A phenylalanine on a short helix is the landmark of this site on bacterial catechol 2,3-dioxygenase, and the loops nearby mix leucines with polar and charged side chains. The design set against it was a 66-residue minibinder. All structures and binding effects were computed with a model, not measured.

Target sequence: MDLKLHHVNYSTKNVKALSDFYKSLFNLTPAHAGAHTQIVSQGYDGQVEFLTDGTTEFHIAPQDLGVAFRTKQSLNPLDRGHIAFRTDDIEAFKTMLNEKGIQFADYGVWAVGGWYQIFLQDPDGTIIEVHQVDYKEAG

Starting binder: GQEARDLIEFLLRQKADGYFMTEEQMRELLREYMPPEKADRVAELIMEEEDDDIDEVVERIARAVL

Structure prediction before any mutation:
């Protein structure tokens, strides 16, 4: 399985102010017009601004301290932000985590259409997303 | 009500599992479900709690504050 850094997520109380800051200083632009379809019916309805520098994405997301409570999940991906890796095989990655005894929150196809998302903590509590795009159930 | 008790239990279980939320963030979340003075007291009690019997702790906190 391949793993590559894909984006940084910021959890903020003021999306416009933070987005304007990054656009102004770092020349970020909207990531792929229409490329990300948010799913807003599964416990998080914050409107995320998806920005890019041409290589890496920057997701400016409304902070939501209650999302893990509402979704019955062990980790909240939207209380302090997270870093995110993209993989071509999320099932192999989950298998590796289970074999190593590493706990993770399995959100499934949750906040972004077609993305299978899981979240875990590093030893210092930094939240890490791992996702696969264009996820289709085994058939 | 029951939603406030469910949130208290949820926060206690997160704490027991090693998920970190600051007391300030906990107060902010609790204030969405109860009056601010109760939310602040509940957050304080959760942060002080060391007992592993989550059901007993939930009952004790609810009786003391709610």
């Amino acid at each position: 399985m391949d793993l590559k850094l894909h984006h940084v997520n910021y959890s903020t109380k003021n999306v416009k102010a933070l987005s304007d800051f990054y656009k102004s200083l770092f020349n970020l632009t909207p990531a792929h017009a229409g490329a990300h379809t948010q799913i807003v019916s599964q416990g998080y309805d914050g409107q995320v601004e998806f920005l890019t520098d041409g290589t890496t994405e920057f997701h400016i997301a409304p902070q939501d301290l209650g999302v893990a409570f509402r979704t019955k999940q062990s980790l909240n991906p939207l209380d302090r932000g997270h870093i995110a890796f993209r993989t071509d095989d999320i099932e192999a990655f989950k298998t590796m985590l289970n074999e190593k005894g590493i706990q993770f929150a399995d959100y499934g196809v949750w906040a972004v259409g077609g993305w299978y998302q899981i979240f875990l903590q590093d030893p210092d509590g930094t939240i890490i997303e791992v996702h696969q795009v264009d996820y289709k159930e085994a058939g | 009500g029951q939603e406030a008790r469910d949130l208290i239990e949820f926060l206690l279980r997160q704490k027991a599992d090693g998920y970190f939320m600051t007391e300030e963030q906990m107060r902010e979340l609790l204030r969405e479900y109860m009056p601010p003075e109760k939310a602040d007291r509940v957050a304080e009690l959760i942060m002080e709690e060391e007992d592993d019997d989550i059901d007993e702790v939930v009952e004790r906190i609810a009786r003391a504050v709610l």

## Round 1: F10W, Q14E, Q25L

In the binder's first helix, F10 rested on the target's A68 and F69, while Q14 only grazed target A68, Q73 and S74. In the second helix, Q25 lay against target L65 and hydrogen-bonded to the D79 backbone. With F10W, Q14E and Q25L, the design was a better predicted binder and became the best design so far.

W10 kept the aromatic packing and added a hydrogen bond to the backbone of target Q73, which a phenylalanine ring cannot offer. E14 settled against target S74, bonding to it and to the L75 backbone, and L25 leaned on target R80. Binder Y19 exchanged its contacts with target N76 and D79 for packing on S74 and a bond to the F104 backbone. The new hydrogen bonds plausibly helped, though no substitution was isolated.

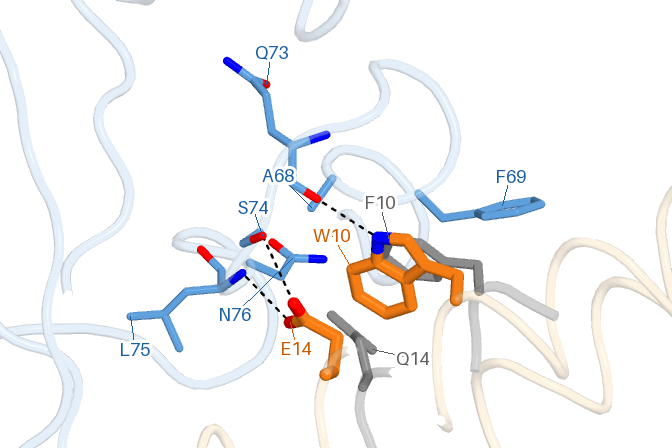
F10W and Q14E beside target A68, F69 and Q73 to N76, with old side chains gray, new ones orange and target residues blue. These views use one predicted model apiece and draw its polar contacts as dashes; some don't hold up in repeat predictions, and the text doesn't count them.

## Round 2: E14N, E28I

E14N shortened the side chain bonded to target S74 and L75, and E28I replaced the second-helix glutamate paired with target K13. The variant was predicted to bind far worse. It had no reliable placement, but isoleucine cannot form a salt bridge, and asparagine may have fallen short of the loop.

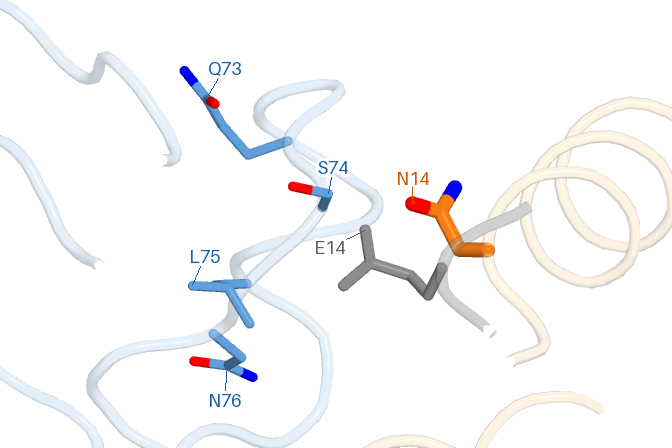
E14N next to target Q73, S74, L75 and N76.

## Round 3: D6W, L29E, Y33F

Binder D6 and Y33 both touched the target's F69, and binder L29 lay on its L65. Together, D6W, L29E and Y33F were computed to be strongly unfavorable. The bound arrangement was uncertain. Putting a carboxylate against a leucine is one likely cost, although either change around F69 could have contributed.

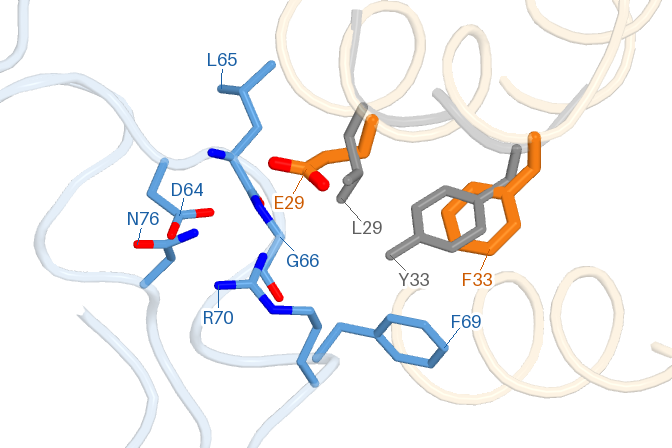
Y33F and L29E, overlaid on the earlier design's pose, near target L65, G66, F69 and R70.

## Round 4: M21W, E28D

M21W enlarged a loop residue that brushed target D79 and R80, while E28D shortened the partner of target K13. This was a much poorer predicted binder, with no dependable pose. Aspartate keeps the charge but may not have reached the lysine, and the indole may have crowded the loop.

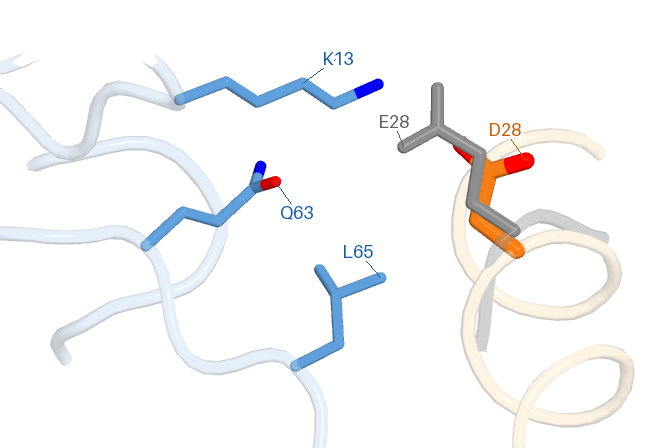
E28D with target K13, Q63 and L65.

## Round 5: L7Y, D17H

Along the first helix, L7 packed against target F69 and D17 skimmed target Q103. The substitutions L7Y and D17H were predicted to destabilize the complex greatly. No trustworthy structure emerged, so it is only an inference that tyrosine was too bulky for the leucine's place.

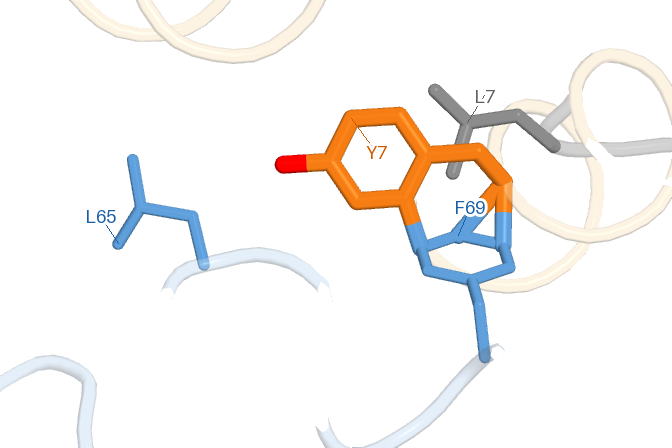
L7Y beside target L65 and F69.

## Round 6: E14D, Y19H, M21E

This round combined E14D, Y19H and M21E. E14 had bonded to target S74 and L75, Y19 had covered the same pair while bonding to the F104 backbone, and M21 had grazed target D79 and R80. Predicted binding was far worse, and the contacts could not be resolved. Smaller side chains at 14 and 19 probably loosened the hold on their shared target loop.

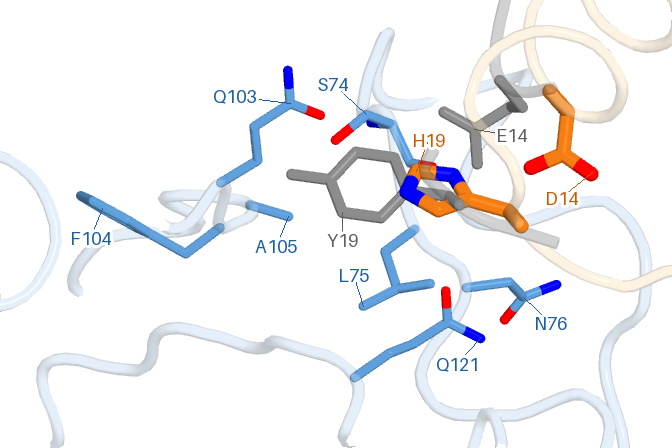
Y19H and E14D among target S74, L75, N76, Q103 and F104.

## Round 7: W10Y, F20L

W10Y changed the ring that lay on target A68 and F69 and bonded to the Q73 backbone. F20L changed a loop residue that rested on target G125 and bonded through its own backbone to R80 and Q121. The pair was computed to be highly unfavorable, leaving the binder's position in doubt. Tyrosine may have been unable to match both the indole's surface and its hydrogen-bond geometry, but the leucine is also a suspect.

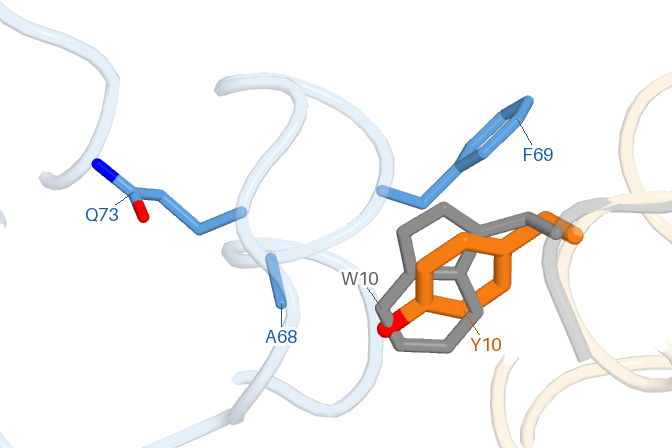
W10Y against target A68, F69 and Q73.

## Round 8: Y19L, Y33F

Two binder tyrosines were replaced through Y19L and Y33F, the first in contact with target S74, L75 and F104, the second with target F69. The result was a far poorer predicted binder that could not be placed with confidence. Leucine may have covered the target loop less well than a flat ring, though the effect of Y33F cannot be separated out.

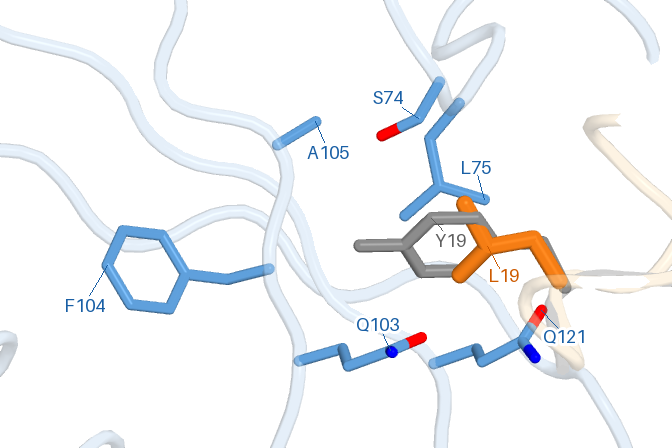
Y19L near target S74, L75, Q103 and F104.

## Round 9: W10Y, D17Q

Here W10Y, at the contact with target A68, F69 and Q73, was paired with D17Q, at the fringe near target Q103. This design was predicted to bind much worse and gave no clear pose. Two large losses now shared W10Y, which suggested that the tryptophan mattered without proving it.

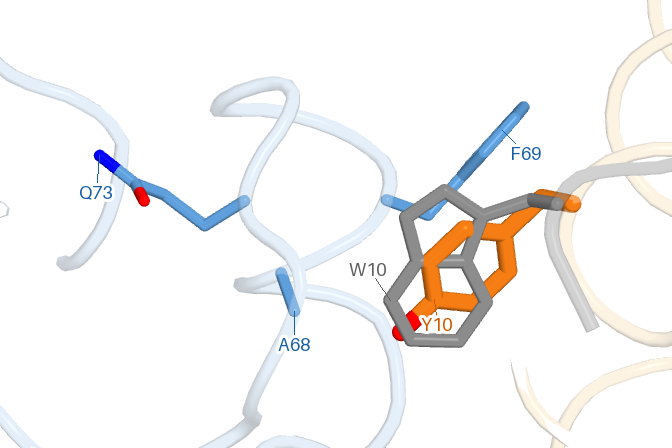
W10Y with target A68, F69 and Q73 alongside.

## Round 10: D6S, Y19D, L29A

D6S, Y19D and L29A each shrank a contacting side chain: D6 had met target F69, Y19 target S74, L75 and F104, and L29 target L65. The set was predicted to destabilize the complex severely. Without a credible structure, the simplest reading is that too much packing surface was removed at once.

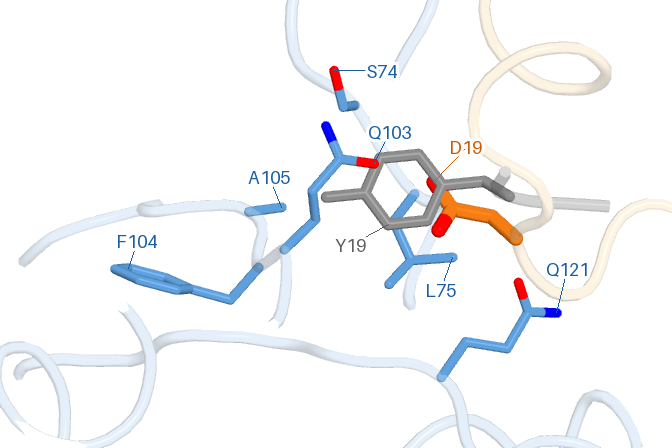
Y19D, superimposed on the earlier design's pose, by target S74, L75, Q103 and F104.

## Round 11: E14A, Y19Q

Binder E14 and Y19 both engaged target S74 and L75, with Y19 also reaching the F104 backbone. Introducing E14A and Y19Q made a much poorer predicted binder. A14 had no lasting contact, and Q19 retained only the packing on target L75. Binder L25 picked up target L65, apparently too little to offset the lost hydrogen bonds and S74 contacts.

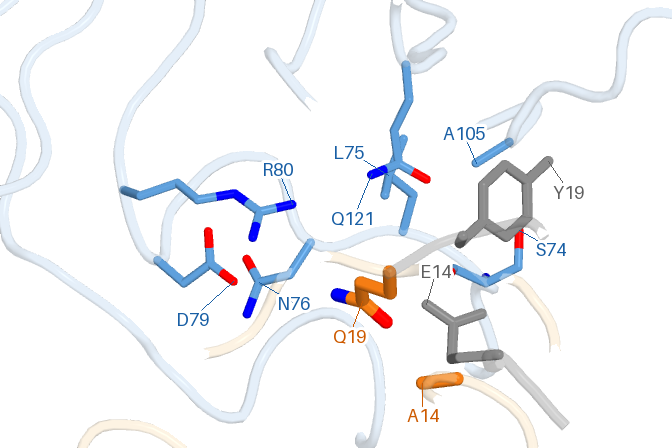
Y19Q and E14A near target S74, L75, N76, D79 and R80.

## Round 12: E14Q, D17Q, A43L

E14Q neutralized the glutamate bonded to target S74 and L75, D17Q lengthened a residue skirting target Q103, and A43L altered a third-helix position outside the interface. The combination was computed to be very unfavorable.

Q14 still lay against target S74 but lost its hydrogen bonds, and binder Y19 let go of the target's F104 backbone. Q17 only brushed target S74 and Q103, and L43 made no stable contact. Since glutamine has about the reach of glutamate, the carboxylate itself seemed important, although L43 could have disturbed the binder's fold.

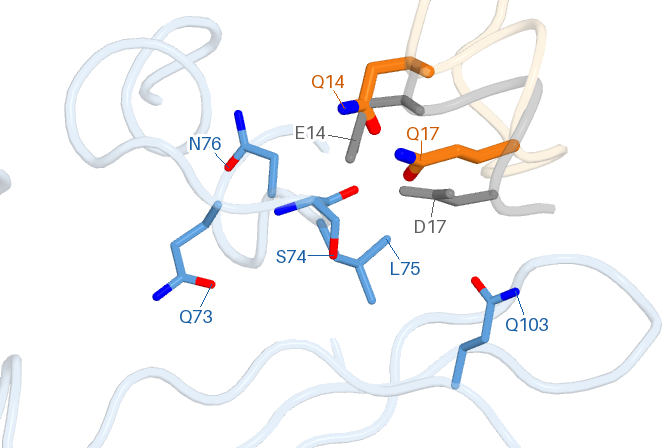
E14Q and D17Q beside target Q73 to N76 and Q103.

## Round 13: Y19S, L25H

Y19S removed the ring that spanned target S74, L75 and F104, and L25H replaced the leucine lying along target R80. The modelled binding was far worse, with no settled geometry. Serine would likely leave a gap, and histidine may suit the arginine's aliphatic stem less well than leucine does.

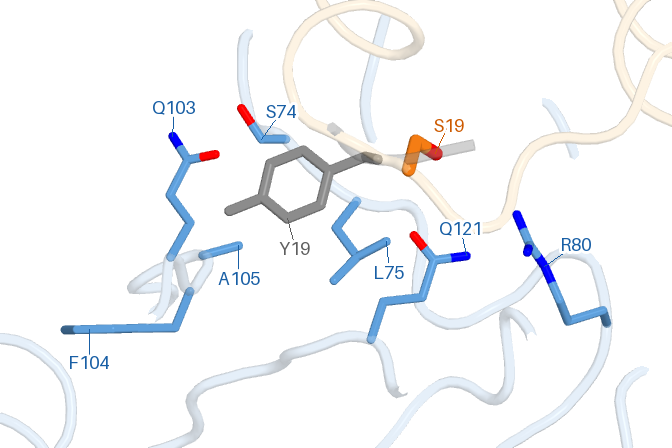
Y19S, laid onto the earlier design's pose, amid target S74, L75, R80 and F104.

## Round 14: F20V, M21R, E32D

The substitutions were F20V, M21R and E32D. F20 had sat on target G125 with its backbone bonded to R80 and Q121, M21 had lightly touched target D79 and R80, and E32 had just reached target L65. The variant was predicted to bind about equally well, so the round 1 design remained the best so far.

V20 preserved the phenylalanine's contacts, so these did not require a ring. R21 formed a salt bridge with target D79 but came close to the positive R80, and those effects may have cancelled. D32 had no consistent contact.

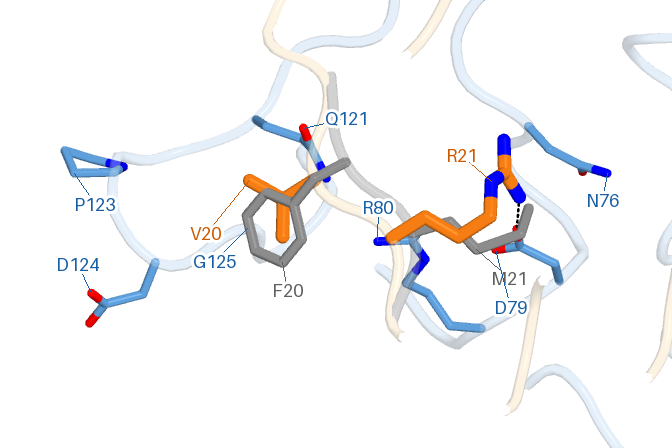
F20V and M21R facing target D79, R80, Q121 and G125.

## Round 15: D17S, F20L

D17S trimmed the residue at the edge of target Q103, and F20L reshaped the one contacting target R80, Q121 and G125. Together they were predicted to destabilize the complex markedly.

S17 stayed marginal. L20 kept the backbone bond to target R80 but lost Q121 and G125, while binder Y19 slipped off target S74 and binder L25 gained target L65. Valine had held the position's contacts, so leucine's shape may have been the difficulty, though D17S could share the blame.

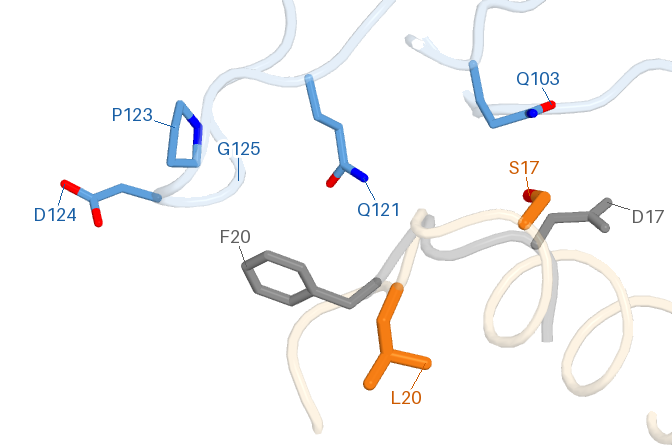
F20L and D17S near target Q103, Q121 and P123 to G125.

## Round 16: D6E, L7R, E28K

Binder D6 and L7 lay against target F69, and E28 was paired with target K13. With D6E, L7R and E28K, the design was a far poorer predicted binder and had no reliable bound position. A lysine facing K13 would be expected to repel it, and arginine probably served the hydrophobic contact less well than leucine.

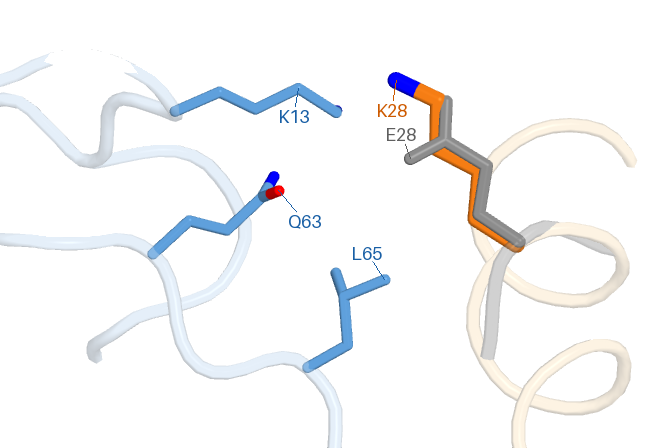
E28K, overlaid on the earlier design's pose, opposite target K13, Q63 and L65.

## Round 17: E14D, Y33R

E14D shortened the acid bonded to target S74 and L75, and Y33R replaced a ring touching target F69. These changes were computed to be strongly unfavorable, and the interface was left undefined. Every variant lacking E14 since round 1 had fared badly, consistent with a need for both its length and its charge, but each also carried other substitutions.

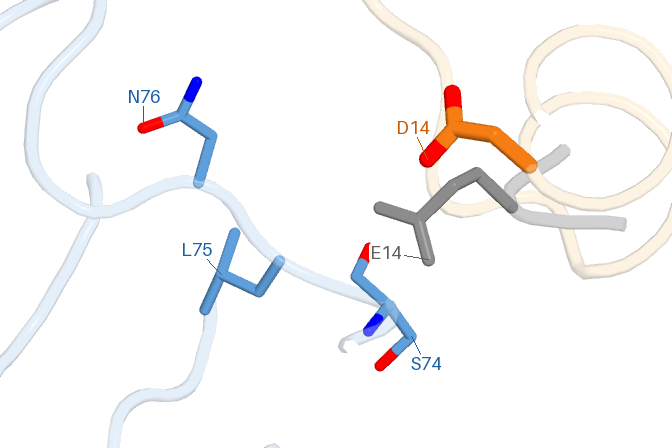
E14D next to target S74, L75 and N76.

## Round 18: D17Q, F20I

D17Q extended the side chain that grazed target Q103, and F20I changed the one on target G125, whose backbone bonded to R80 and Q121. This variant was predicted to bind better and replaced the round 1 design as the best so far.

Q17 hydrogen-bonded to target S74 and I20 kept the phenylalanine's contacts, although binder Y19 lost its bond to the target's F104 backbone. Isoleucine, like valine and unlike leucine, branches at the beta carbon, which may favor an extended backbone suited to those hydrogen bonds. D17Q had also appeared in two much poorer variants, so any benefit from it may have depended on keeping W10 and E14.

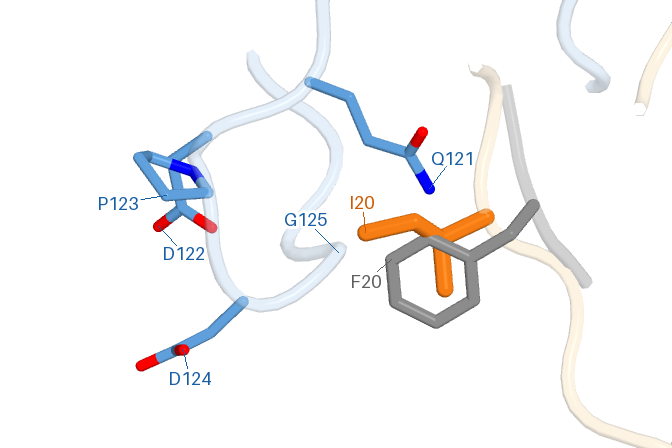
F20I against target Q121 to G125.

## Round 19: Y19F, E37D

In the best design so far, Y19 now rested on target L75 and Q103, and E37 in the third helix had no regular contact with the target. The pair Y19F and E37D was predicted to stabilize the complex, and both were kept.

F19 packed across target S74, L75, Q103 and F104, while D37 stayed out of the interface. The tyrosine no longer had a hydrogen bond to the target, so dropping its hydroxyl may have let the ring sit more snugly. That makes Y19F the likelier contributor, though it was not tested alone.

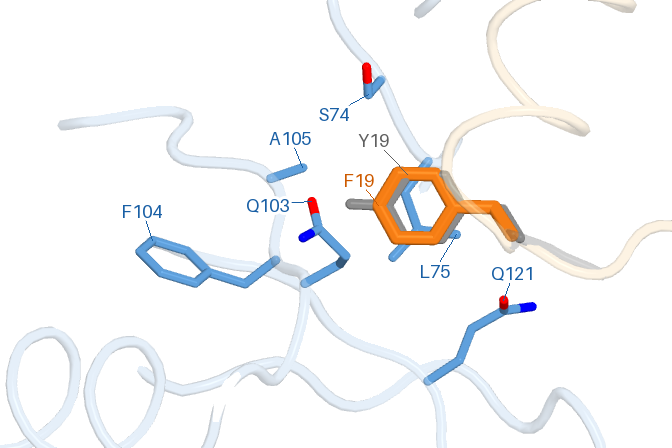
Y19F among target S74, L75, Q103 and F104.

## The final design and what the target favors

The round 19 design was the best overall and a far better predicted binder than the start, with a confidently modelled interface. It carried F10W, Q14E, D17Q, Y19F, F20I, Q25L and E37D.

Final binder: GQEARDLIEWLLREKAQGFIMTEELMRELLREYMPPDKADRVAELIMEEEDDDIDEVVERIARAVL

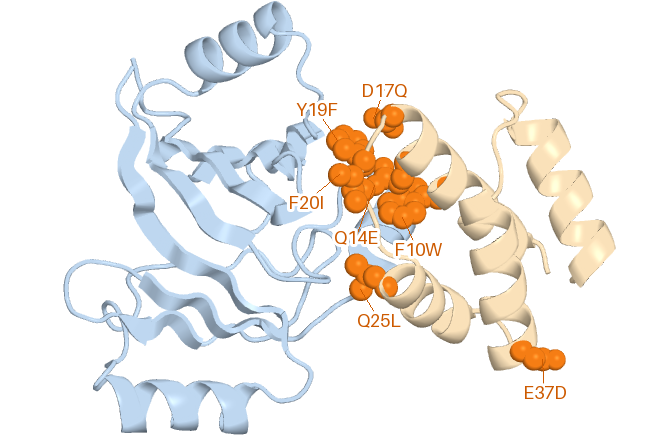
The whole final complex, with the target pale blue, the binder pale orange and side chains that differ from the start as orange spheres.

The predictions favored surrounding the target's F69 with binder E3, D6, L7, W10 and Y33, with the tryptophan also bonding to the target's Q73 backbone. At target S74 and L75, they favored glutamate at binder position 14 and glutamine at 17 for hydrogen bonds, and a six-membered aromatic ring at 19 for packing, preferably phenylalanine. Binder position 20 called for a hydrophobic residue that touched target G125 while keeping its backbone bonded to R80 and Q121, as isoleucine, valine and phenylalanine did. On the second helix, the preferred design placed L25 against target D79 and R80, L29 and E32 against target L65, and E28 in a salt bridge with target K13.

The predictions disfavored variants that shortened or neutralized E14, gave up E28, or placed tyrosine at 10, leucine at 20, a smaller side chain at 19, or a charge at 7, 29 or 33. Because substitutions always came in groups, these preferences are inferences, and they are firmest where several rounds agreed.